# Exploring a minibinder for Arabidopsis EXL6

The target is Protein EXORDIUM-like 6 (EXL6) from Arabidopsis thaliana: REPPSQIPNGTLDLSLLWYGQFTPTQKERVHDFIESLNFDAKEGLDPKVSAWWKVVESYQERFEVKDIYRQKKSNRTVAPRIKVKVVRSYVDEKMKYGKELTMGNGEKLVETAIGNMSKVVPVVLLSAQVRAHGVGFCDGTCQHNALAKIKGQKEPRRYIMVSNPEVECPGECAWPFHTADKGPRGMTYQPASGEVGADALVIQLATGLADLATNPDLTKSLFKSETTPYNDDVKKNHESSSMYIVDPATKCTRVFGSGAFPGFTGRIRVDPITGGAFNSHGINHLKFLIPSIWDPKTKSCWTPM

The starting minibinder has 98 residues: DKITVTVRVTDEGRTKTFKFTVDSPEEMRRIMERIREIIEEMNPREVEITIHTSDPELAFKFALEMVEMFRRMGFTRIYITYRITNGKLTVEVEGERD

The two are predicted to dock like this:
């Protein structure tokens, strides 16, 4: 039997596993962000988080769509919508495997997040003080989009693991809400939620979701590009000469607005009430700062502004 | 080390431009006060402040202080934009209000 599609019929069902302790704001922010991906009501404020998600959805036009990986060419002229839902939220405050996760223990958390659900994407969120080894956190990566072999299943399962952006390597993973590891010193913005750990977590989760949804061929280059402009990776991957080469959100790391360059976010807005930096709106007029994503139509990082 | 600050104020499609050139960062406080005075006197709906400098940390500090000024003055849409042109940093702070 073929394994179940993880994006069946245009839906993306997430099973969240919160490993360690998180603030109420962190949990609310993640849930609000996910709901905002689906929010396209006319009365909503622009630019919308869902407009960013539509760029992610547009990758369906460039893939042959068949089940979850769409290896065959599609005749579609308009990309199907991808509705994102949280179908389970599991909390492990006691940290069953401790604060230092091996790859194997990380895969056991993925298995726990899956449970007996055949059509979910597990998302493991790591709290402060948790370190996950072997995935490259703090060495160019702040989220891990991968495949895990699950006990009792023949086909591996896709998952996302998100590092704690505030404590482990905040200059890399909480930027621009923390001083950057490189570039001008002293430059930081205020998080729109009031918590660095909440808004930075949204940035990293957004990257992971976008890379999962846009890169159906996980066996190629998921963990390769951590630095260079998207075009450099195209030259290294002979198969990408067709359409896609890499993880489109990861290629636009640290780009938040037009005109971005190393050390500078590009164009962003500032909320006059809170002082928080943002580039998009979600449900309930909430403001989010979300990362860019590679747009294959323009061959550049798409930005809300 | 020449620092150029351009202030564009716009109301009902009409734009007036003010330029300031200073030789040192120590004079930036004076420029900020002059900008405040211009905005108070002209009461514009749109303001664009452009900073040209080779010192990115000074440019960011100046930009964030202009953001705070715009917040206090009731601007409801506040943007920060960055550009590199011919190897020089330009930072723009824009404020709009109804």
């Amino acid at each position: 039997r073929e394994p179940p599609s993880q994006i069946p019929n245009g839906t993306l069902d997430l099973s969240l596993l919160w490993y360690g302790q998180f603030t109420p704001t962190q949990k609310e922010r993640v849930h609000d962000f996910i709901e905002s991906l689906n929010f396209d009501a006319k009365e909503g404020l622009d630019p919308k988080v869902s407009a960013w998600w539509k760029v992610v959805e547009s990758y369906q036009e460039r893939f042959e769509v068949k089940d979850i990986y769409r290896q065959k060419k599609s005749n579609r002229t308009v990309a199907p919508r991808i509705k994102v839902k949280v179908v389970r939220s599991y909390v492990d405050e006691k940290m069953k495997y401790g604060k230092e996760l091996t790859m194997g223990n990380g895969e056991k958390l993925v298995e726990t997040a899956i449970g007996n659900m055949s059509k979910v994407v597990p998302v493991v969120l790591l709290s402060a003080q948790v370190r996950a080894h072997g995935v490259g956190f703090c060495d160019g990566t702040c989220q891990h989009n991968a495949l895990a072999k699950i006990k009792g299943q023949k086909e591996p399962r896709r998952y996302i693991m998100v590092s704690n952006p505030e404590v482990e390597c905040p200059g890399e993973c909480a930027w621009p809400f923390h001083t950057a590891d490189k570039g001008p010193r002293g430059m930081t913005y205020q998080p729109a939620s009031g918590e660095v750990g909440a808004d930075a977590l949204v940035i990293q989760l957004a990257t992971g979701l976008a890379d999962l949804a846009t890169n159906p061929d996980l066996t190629k280059s998921l963990f390769k590009s951590e630095t260079t402009p998207y075009n450099d990776d195209v030259k290294k991957n002979h198969e990408s000469s067709s359409m896609y080469i890499v993880d489109p959100a990861t290629k636009c790391t640290r780009v938040f607005g037009s005109g971005a360059f190393p050390g500078f976010t590009g164009r962003i807005r500032v909320d006059p009430i809170t002082g928080g930096a943002f580039n998009s709106h979600g449900i309930n007029h909430l403001k989010f700062l979300i990362p860019s994503i590679w747009d294959p139509k323009t061959k550049s990082c798409w930005t809300p502004m | 080390d020449k620092i150029t600050v351009t202030v564009r104020v716009t109301d009902e499609g009409r734009t007036k431009t003010f330029k300031f050139t200073v030789d040192s960062p120590e004079e930036m406080r004076r420029i900020m006060e002059r900008i405040r005075e211009i905005i108070e006197e002209m009461n514009p709906r749109e303001v664009e402040i452009t900073i040209h400098t080779s010192d990115p940390e000074l440019a960011f500090k100046f930009a964030l202080e202009m953001v705070e000024m715009f917040r206090r003055m009731g601007f409801t849409r506040i943007y920060i934009t960055y550009r590199i042109t011919n190897g020089k940093l330009t930072v723009e702070v824009e404020g709009e209000r109804d």

The binder's fourth strand pairs with the target backbone at Ile268 and Val270, near target Phe261, Phe264 and Arg267. Its second helix reaches the target loops around Met187 and Pro272. All structures and binding effects here come from computation rather than experiment. Each variant makes swaps in the template, the best design so far.

## 1. F60M/I78F

Binder Phe60, on the helix, touches target Met187, while binder Ile78, on the strand, meets target Val270 and Pro272. What happens when both change?

Result: Predicted binding is probably weaker, so the template stays. The binder shifts, its Met60 only grazes the target, and its Arg71 loses hydrogen bonds to the Pro272 loop. Binder Phe78 keeps the backbone pairing but no longer nestles against Val270, perhaps because the ring fits poorly.

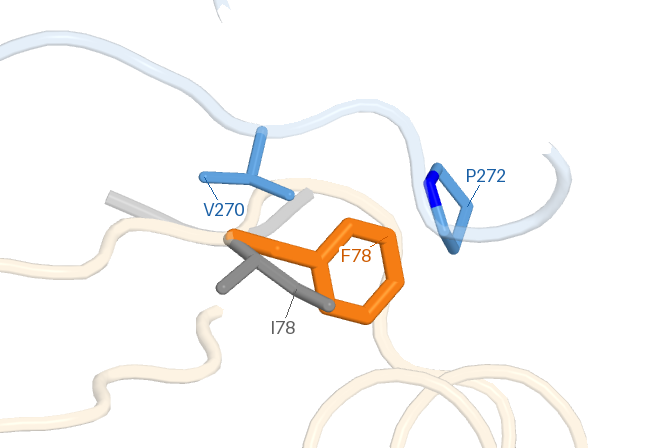
I78F beside target Val270 and Pro272, with the old side chain gray, the new one orange and target residues blue. In every panel, a dashed line is a polar contact in that particular model; the text counts only contacts that most of the models share.

## 2. E57Q/T76I/I78W

Binder Glu57, on the helix, touches target Pro184 and hydrogen-bonds to the Arg185 backbone. Binder Thr76 skims target Arg269 and Pro272, and Ile78 lies against target Val270. How does swapping all three fare?

Result: The calculation strongly disfavors this variant, and it is dropped. No reliable bound arrangement emerges. Tryptophan may crowd the strand pairing, but no single swap can be blamed.

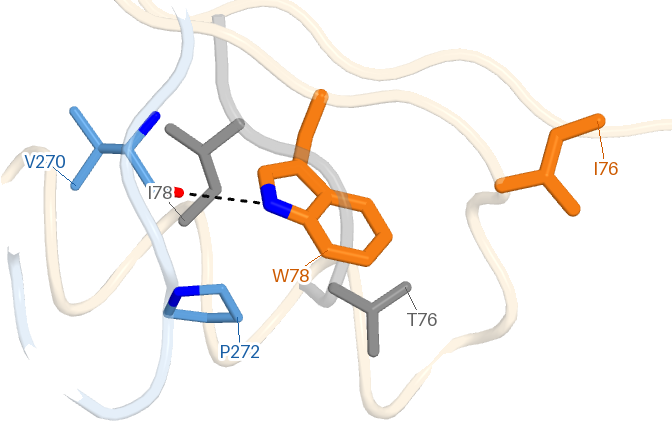
I78W and T76I with target Val270 and Pro272.

## 3. V67A/R83T/T85E

Binder Val67, on the helix, contacts target Val270. On the binder strand, Arg83 brushes target Phe261 and Thr85 has no lasting partner. What do these swaps do?

Result: Predicted binding is stronger, and this becomes the template. Ala67 only grazes Val270, while positions 83 and 85 remain peripheral. The contacts do not explain the gain.

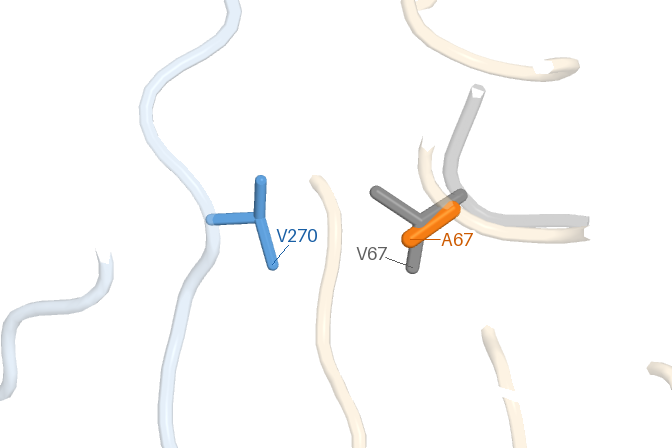
V67A beside target Val270.

## 4. P56W/L64W

On the binder helix, Pro56 touches target Pro184 and Phe264, and Leu64 touches target Tyr189. What if both become tryptophan?

Result: The pair is disfavored by the calculation and discarded. Trp56 keeps only Phe264, while Trp64 extends to target Ile268 and Val270. Accommodating the large rings may cost more than the added contact returns.

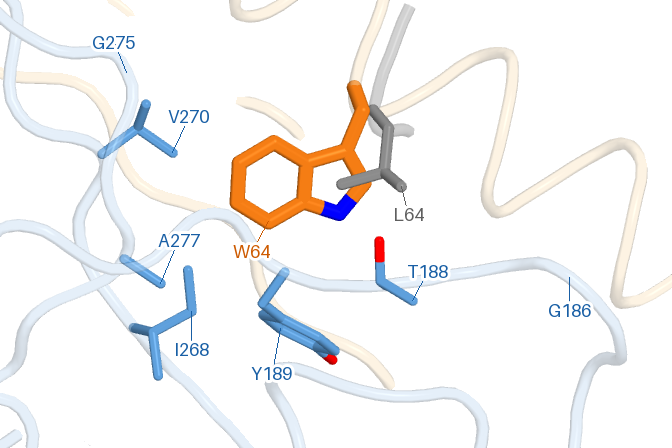
L64W among target residues including Tyr189, Ile268 and Val270.

## 5. Y82F/T83R/E85T

Binder Tyr82, on the strand, lies against target Met187, Phe261 and Phe264 and hydrogen-bonds to Tyr189. What follows from removing its hydroxyl and restoring the binder's peripheral Arg83 and Thr85?

Result: Predicted binding is slightly stronger, and all three swaps carry forward. Phe82 loses the hydrogen bond but keeps its nonpolar neighbors. These greasy surroundings may suit a side chain without a hydroxyl, though that swap is not isolated.

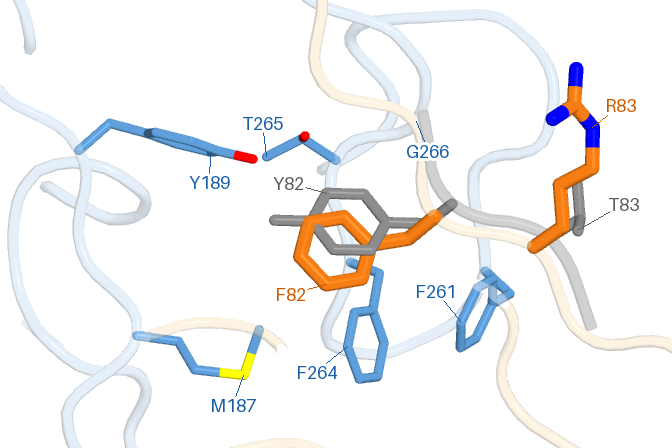
Y82F and T83R near target Met187, Tyr189, Phe261 and Phe264.

## 6. T81H

Binder Thr81, on the strand, rests against target Arg267 and hydrogen-bonds to it. How does histidine compare?

Result: Predicted binding is essentially unchanged, so Thr81 stays. His81 touches target Gly266 and Arg267 and bonds to the Ser258 backbone instead, plausibly an even trade.

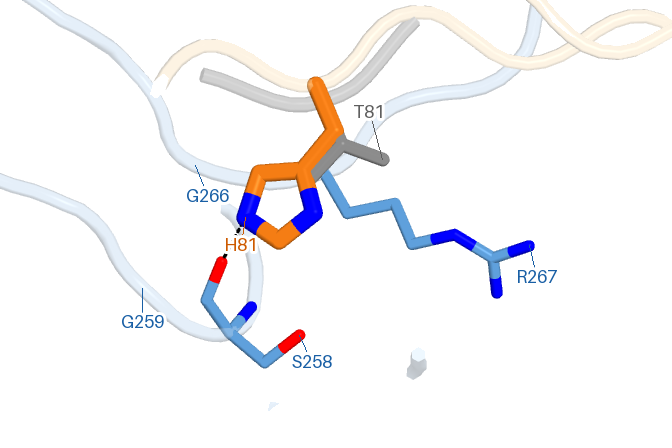
T81H with target Ser258, Gly259, Gly266 and Arg267.

## 7. F60M/R77W

Binder Phe60 now contacts target Met187, Thr188 and Tyr189, while binder Arg77, on the strand, skims target Arg269. What comes of losing one ring and adding another?

Result: The calculation slightly disfavors the pair, leaving the template as it is. Met60 touches target Met187 and Phe264, and Trp77 leans on Arg269. Lost contact with Thr188 and Tyr189 may outweigh those additions.

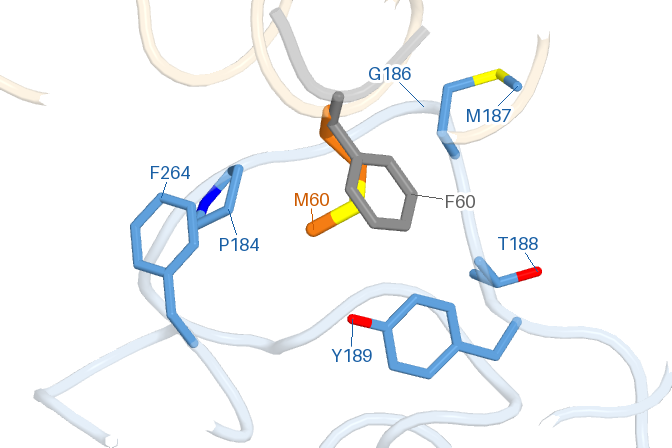
F60M near target Met187, Thr188, Tyr189 and Phe264.

## 8. F60W

Binder Phe60 still sits against the target loop from Met187 to Tyr189. What does a larger ring do here?

Result: Trp60 is slightly favored by the calculation and joins the template. It keeps those neighbors, reaches target Trp175, Pro184 and Phe264, and hydrogen-bonds to the Gly263 backbone. The indole's broad face and NH donor likely both help.

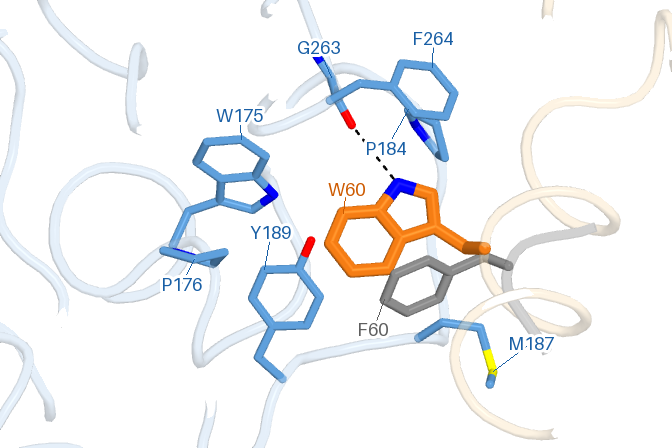
F60W among target residues including Trp175, Pro184, Gly263 and Phe264.

## 9. W60R

Binder Trp60 combines broad nonpolar contact with its bond to target Gly263. How does arginine, another hydrogen-bond donor, perform?

Result: Predicted binding is weaker, and Trp60 remains. Arg60 bonds to the target backbone at Pro184 and Gly263 but gives up Trp175, Met187, Thr188 and Tyr189. A charge is probably costly in this largely nonpolar pocket.

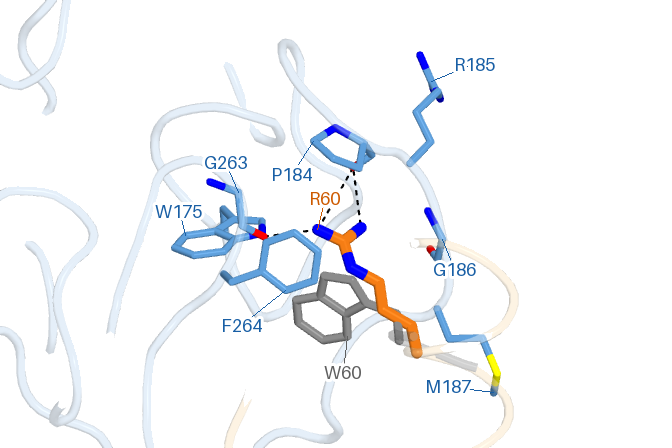
W60R near target Trp175, Pro184, Gly263 and Phe264.

## 10. R77E/T81H/F82I

Along the binder strand, Arg77 brushes target Arg269, Thr81 bonds to target Arg267, and Phe82 meets target Phe261 and Phe264. What if all three change?

Result: The calculation shows no clear preference, and the template stands. Glu77 forms a salt bridge with Arg269, His81 bonds to the target Ser258 backbone, and Ile82 retains only Phe264. Polar gains may offset lost packing.

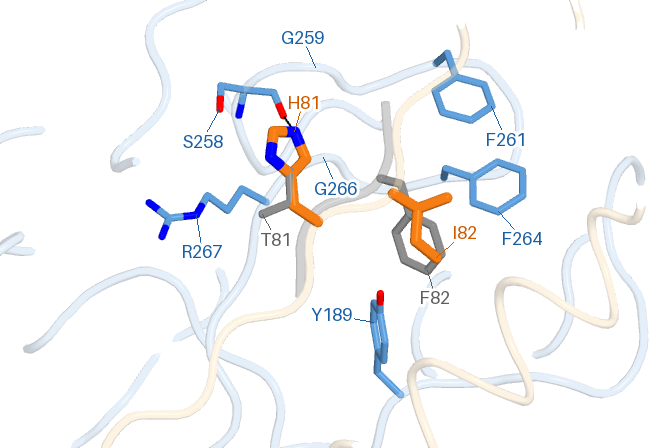
F82I and T81H near target Ser258, Phe261, Phe264 and Arg267.

## 11. W60M/R77E/T81H

Binder Trp60 occupies the pocket by target Trp175 and Tyr189, while binder Arg77 and Thr81 face target Arg269 and Arg267. How does this combination fare?

Result: Weaker predicted binding rules it out. Glu77 and His81 repeat their new bonds, but Met60 touches only target Tyr189 and Phe264. Reduced pocket contact may be responsible in this setting.

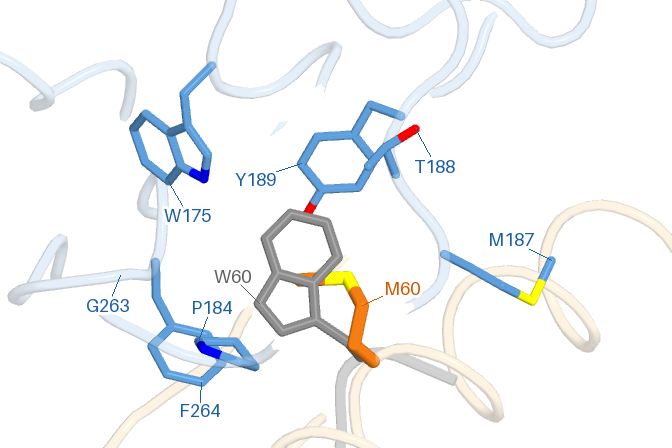
W60M near target Trp175, Pro184, Tyr189 and Phe264.

## 12. W60M/F82I

Binder Trp60 and Phe82 both touch target Phe264, from helix and strand respectively. What happens when both rings go?

Result: Predicted binding is slightly stronger, making this the template. Met60 contacts target Pro184, Thr188 and Tyr189, and Ile82 contacts target Phe261 and Phe264. Neither swap belongs to an earlier improvement, so their fit may depend on each other. The contacts alone do not explain the gain.

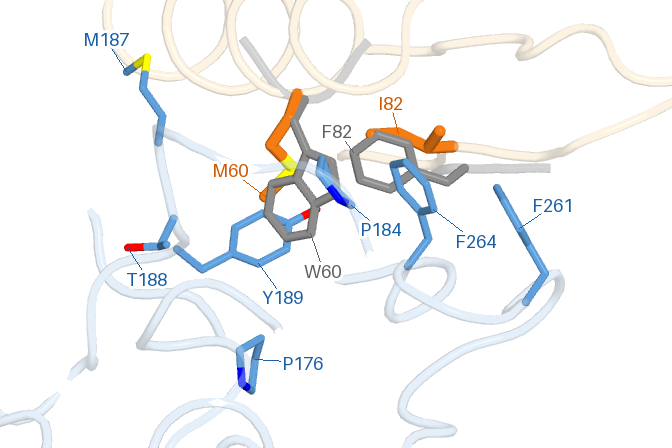
W60M and F82I near target Pro184, Thr188, Tyr189, Phe261 and Phe264.

## 13. R71Y

Binder Arg71, on the helix, hydrogen-bonds to the target backbone at Asp271, Pro272 and Ile273. What does tyrosine do in its place?

Result: Predicted binding is far weaker, so Arg71 stays. The variant has no dependable placement on the target. Tyrosine probably cannot reproduce arginine's reach to several backbone carbonyls at once.

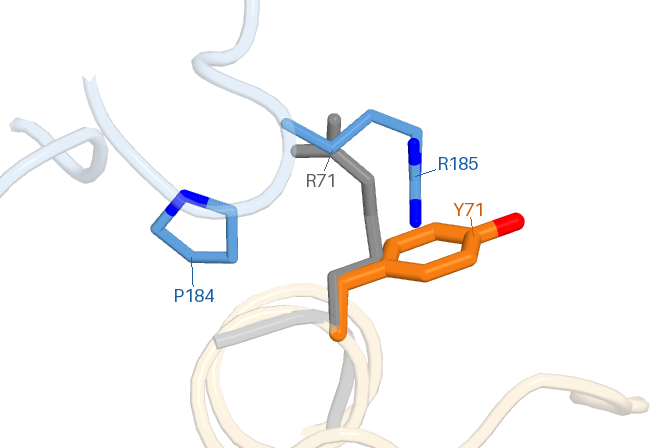
R71Y, with the old binder laid onto the new pose, near target Pro184 and Arg185.

## 14. R83F

Binder Arg83 lightly brushes target Gly259 and Phe261. How does an aromatic side chain compare?

Result: Predicted binding is about the same, and the swap is not kept. Phe83 makes equally faint contact, suggesting that this position contributes little.

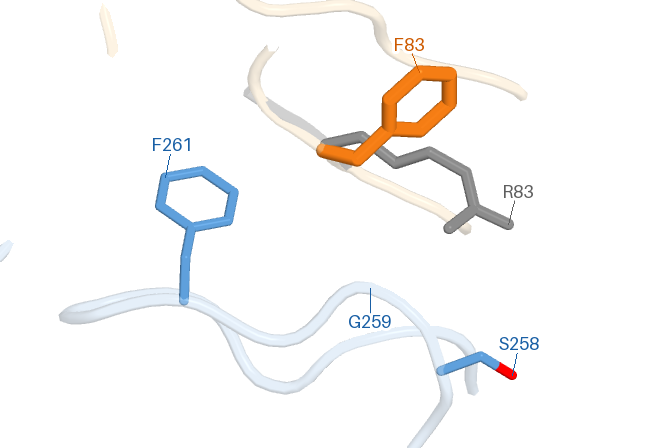
R83F with target Ser258, Gly259 and Phe261.

## What does EXL6 want from a binder?

The best design is variant 12, which differs from the start by F60M/V67A/Y82I and has far stronger predicted binding: DKITVTVRVTDEGRTKTFKFTVDSPEEMRRIMERIREIIEEMNPREVEITIHTSDPELAMKFALEMAEMFRRMGFTRIYITIRITNGKLTVEVEGERD

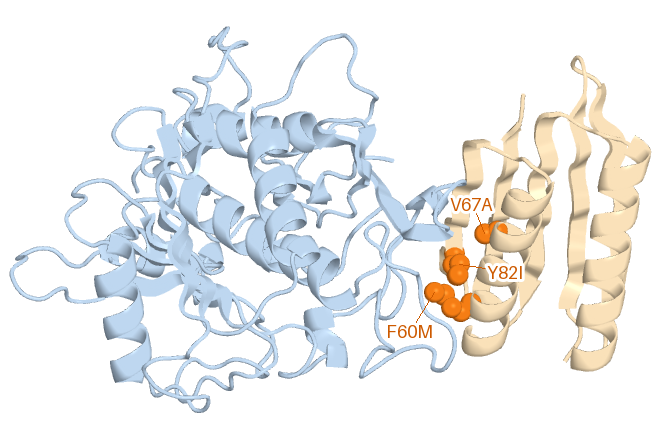
The final complex, with the target pale blue, the binder pale orange and side chains that differ from the start as orange spheres.

The predictions favor keeping binder Ile78 and Ile80 paired with target Val270 and Ile268, and binder Arg71 bonded to the backbone around target Pro272. Binder Glu57 also retains its bond to target Arg185, as do binder Thr81 and Glu94 to target Arg267.

They favor nonpolar side chains at binder positions 60 and 82, apparently best chosen together, with methionine and isoleucine slightly ahead of tryptophan and phenylalanine. A small alanine at 67 accompanies every improvement, though it is never tested alone. Histidine at 81 and phenylalanine at 83 are tolerated without benefit.

The predictions disfavor tyrosine at 71, arginine at 60, paired tryptophans at 56 and 64, and probably aromatic bulk at 78. An added hydrogen bond or salt bridge does not by itself mean stronger predicted binding.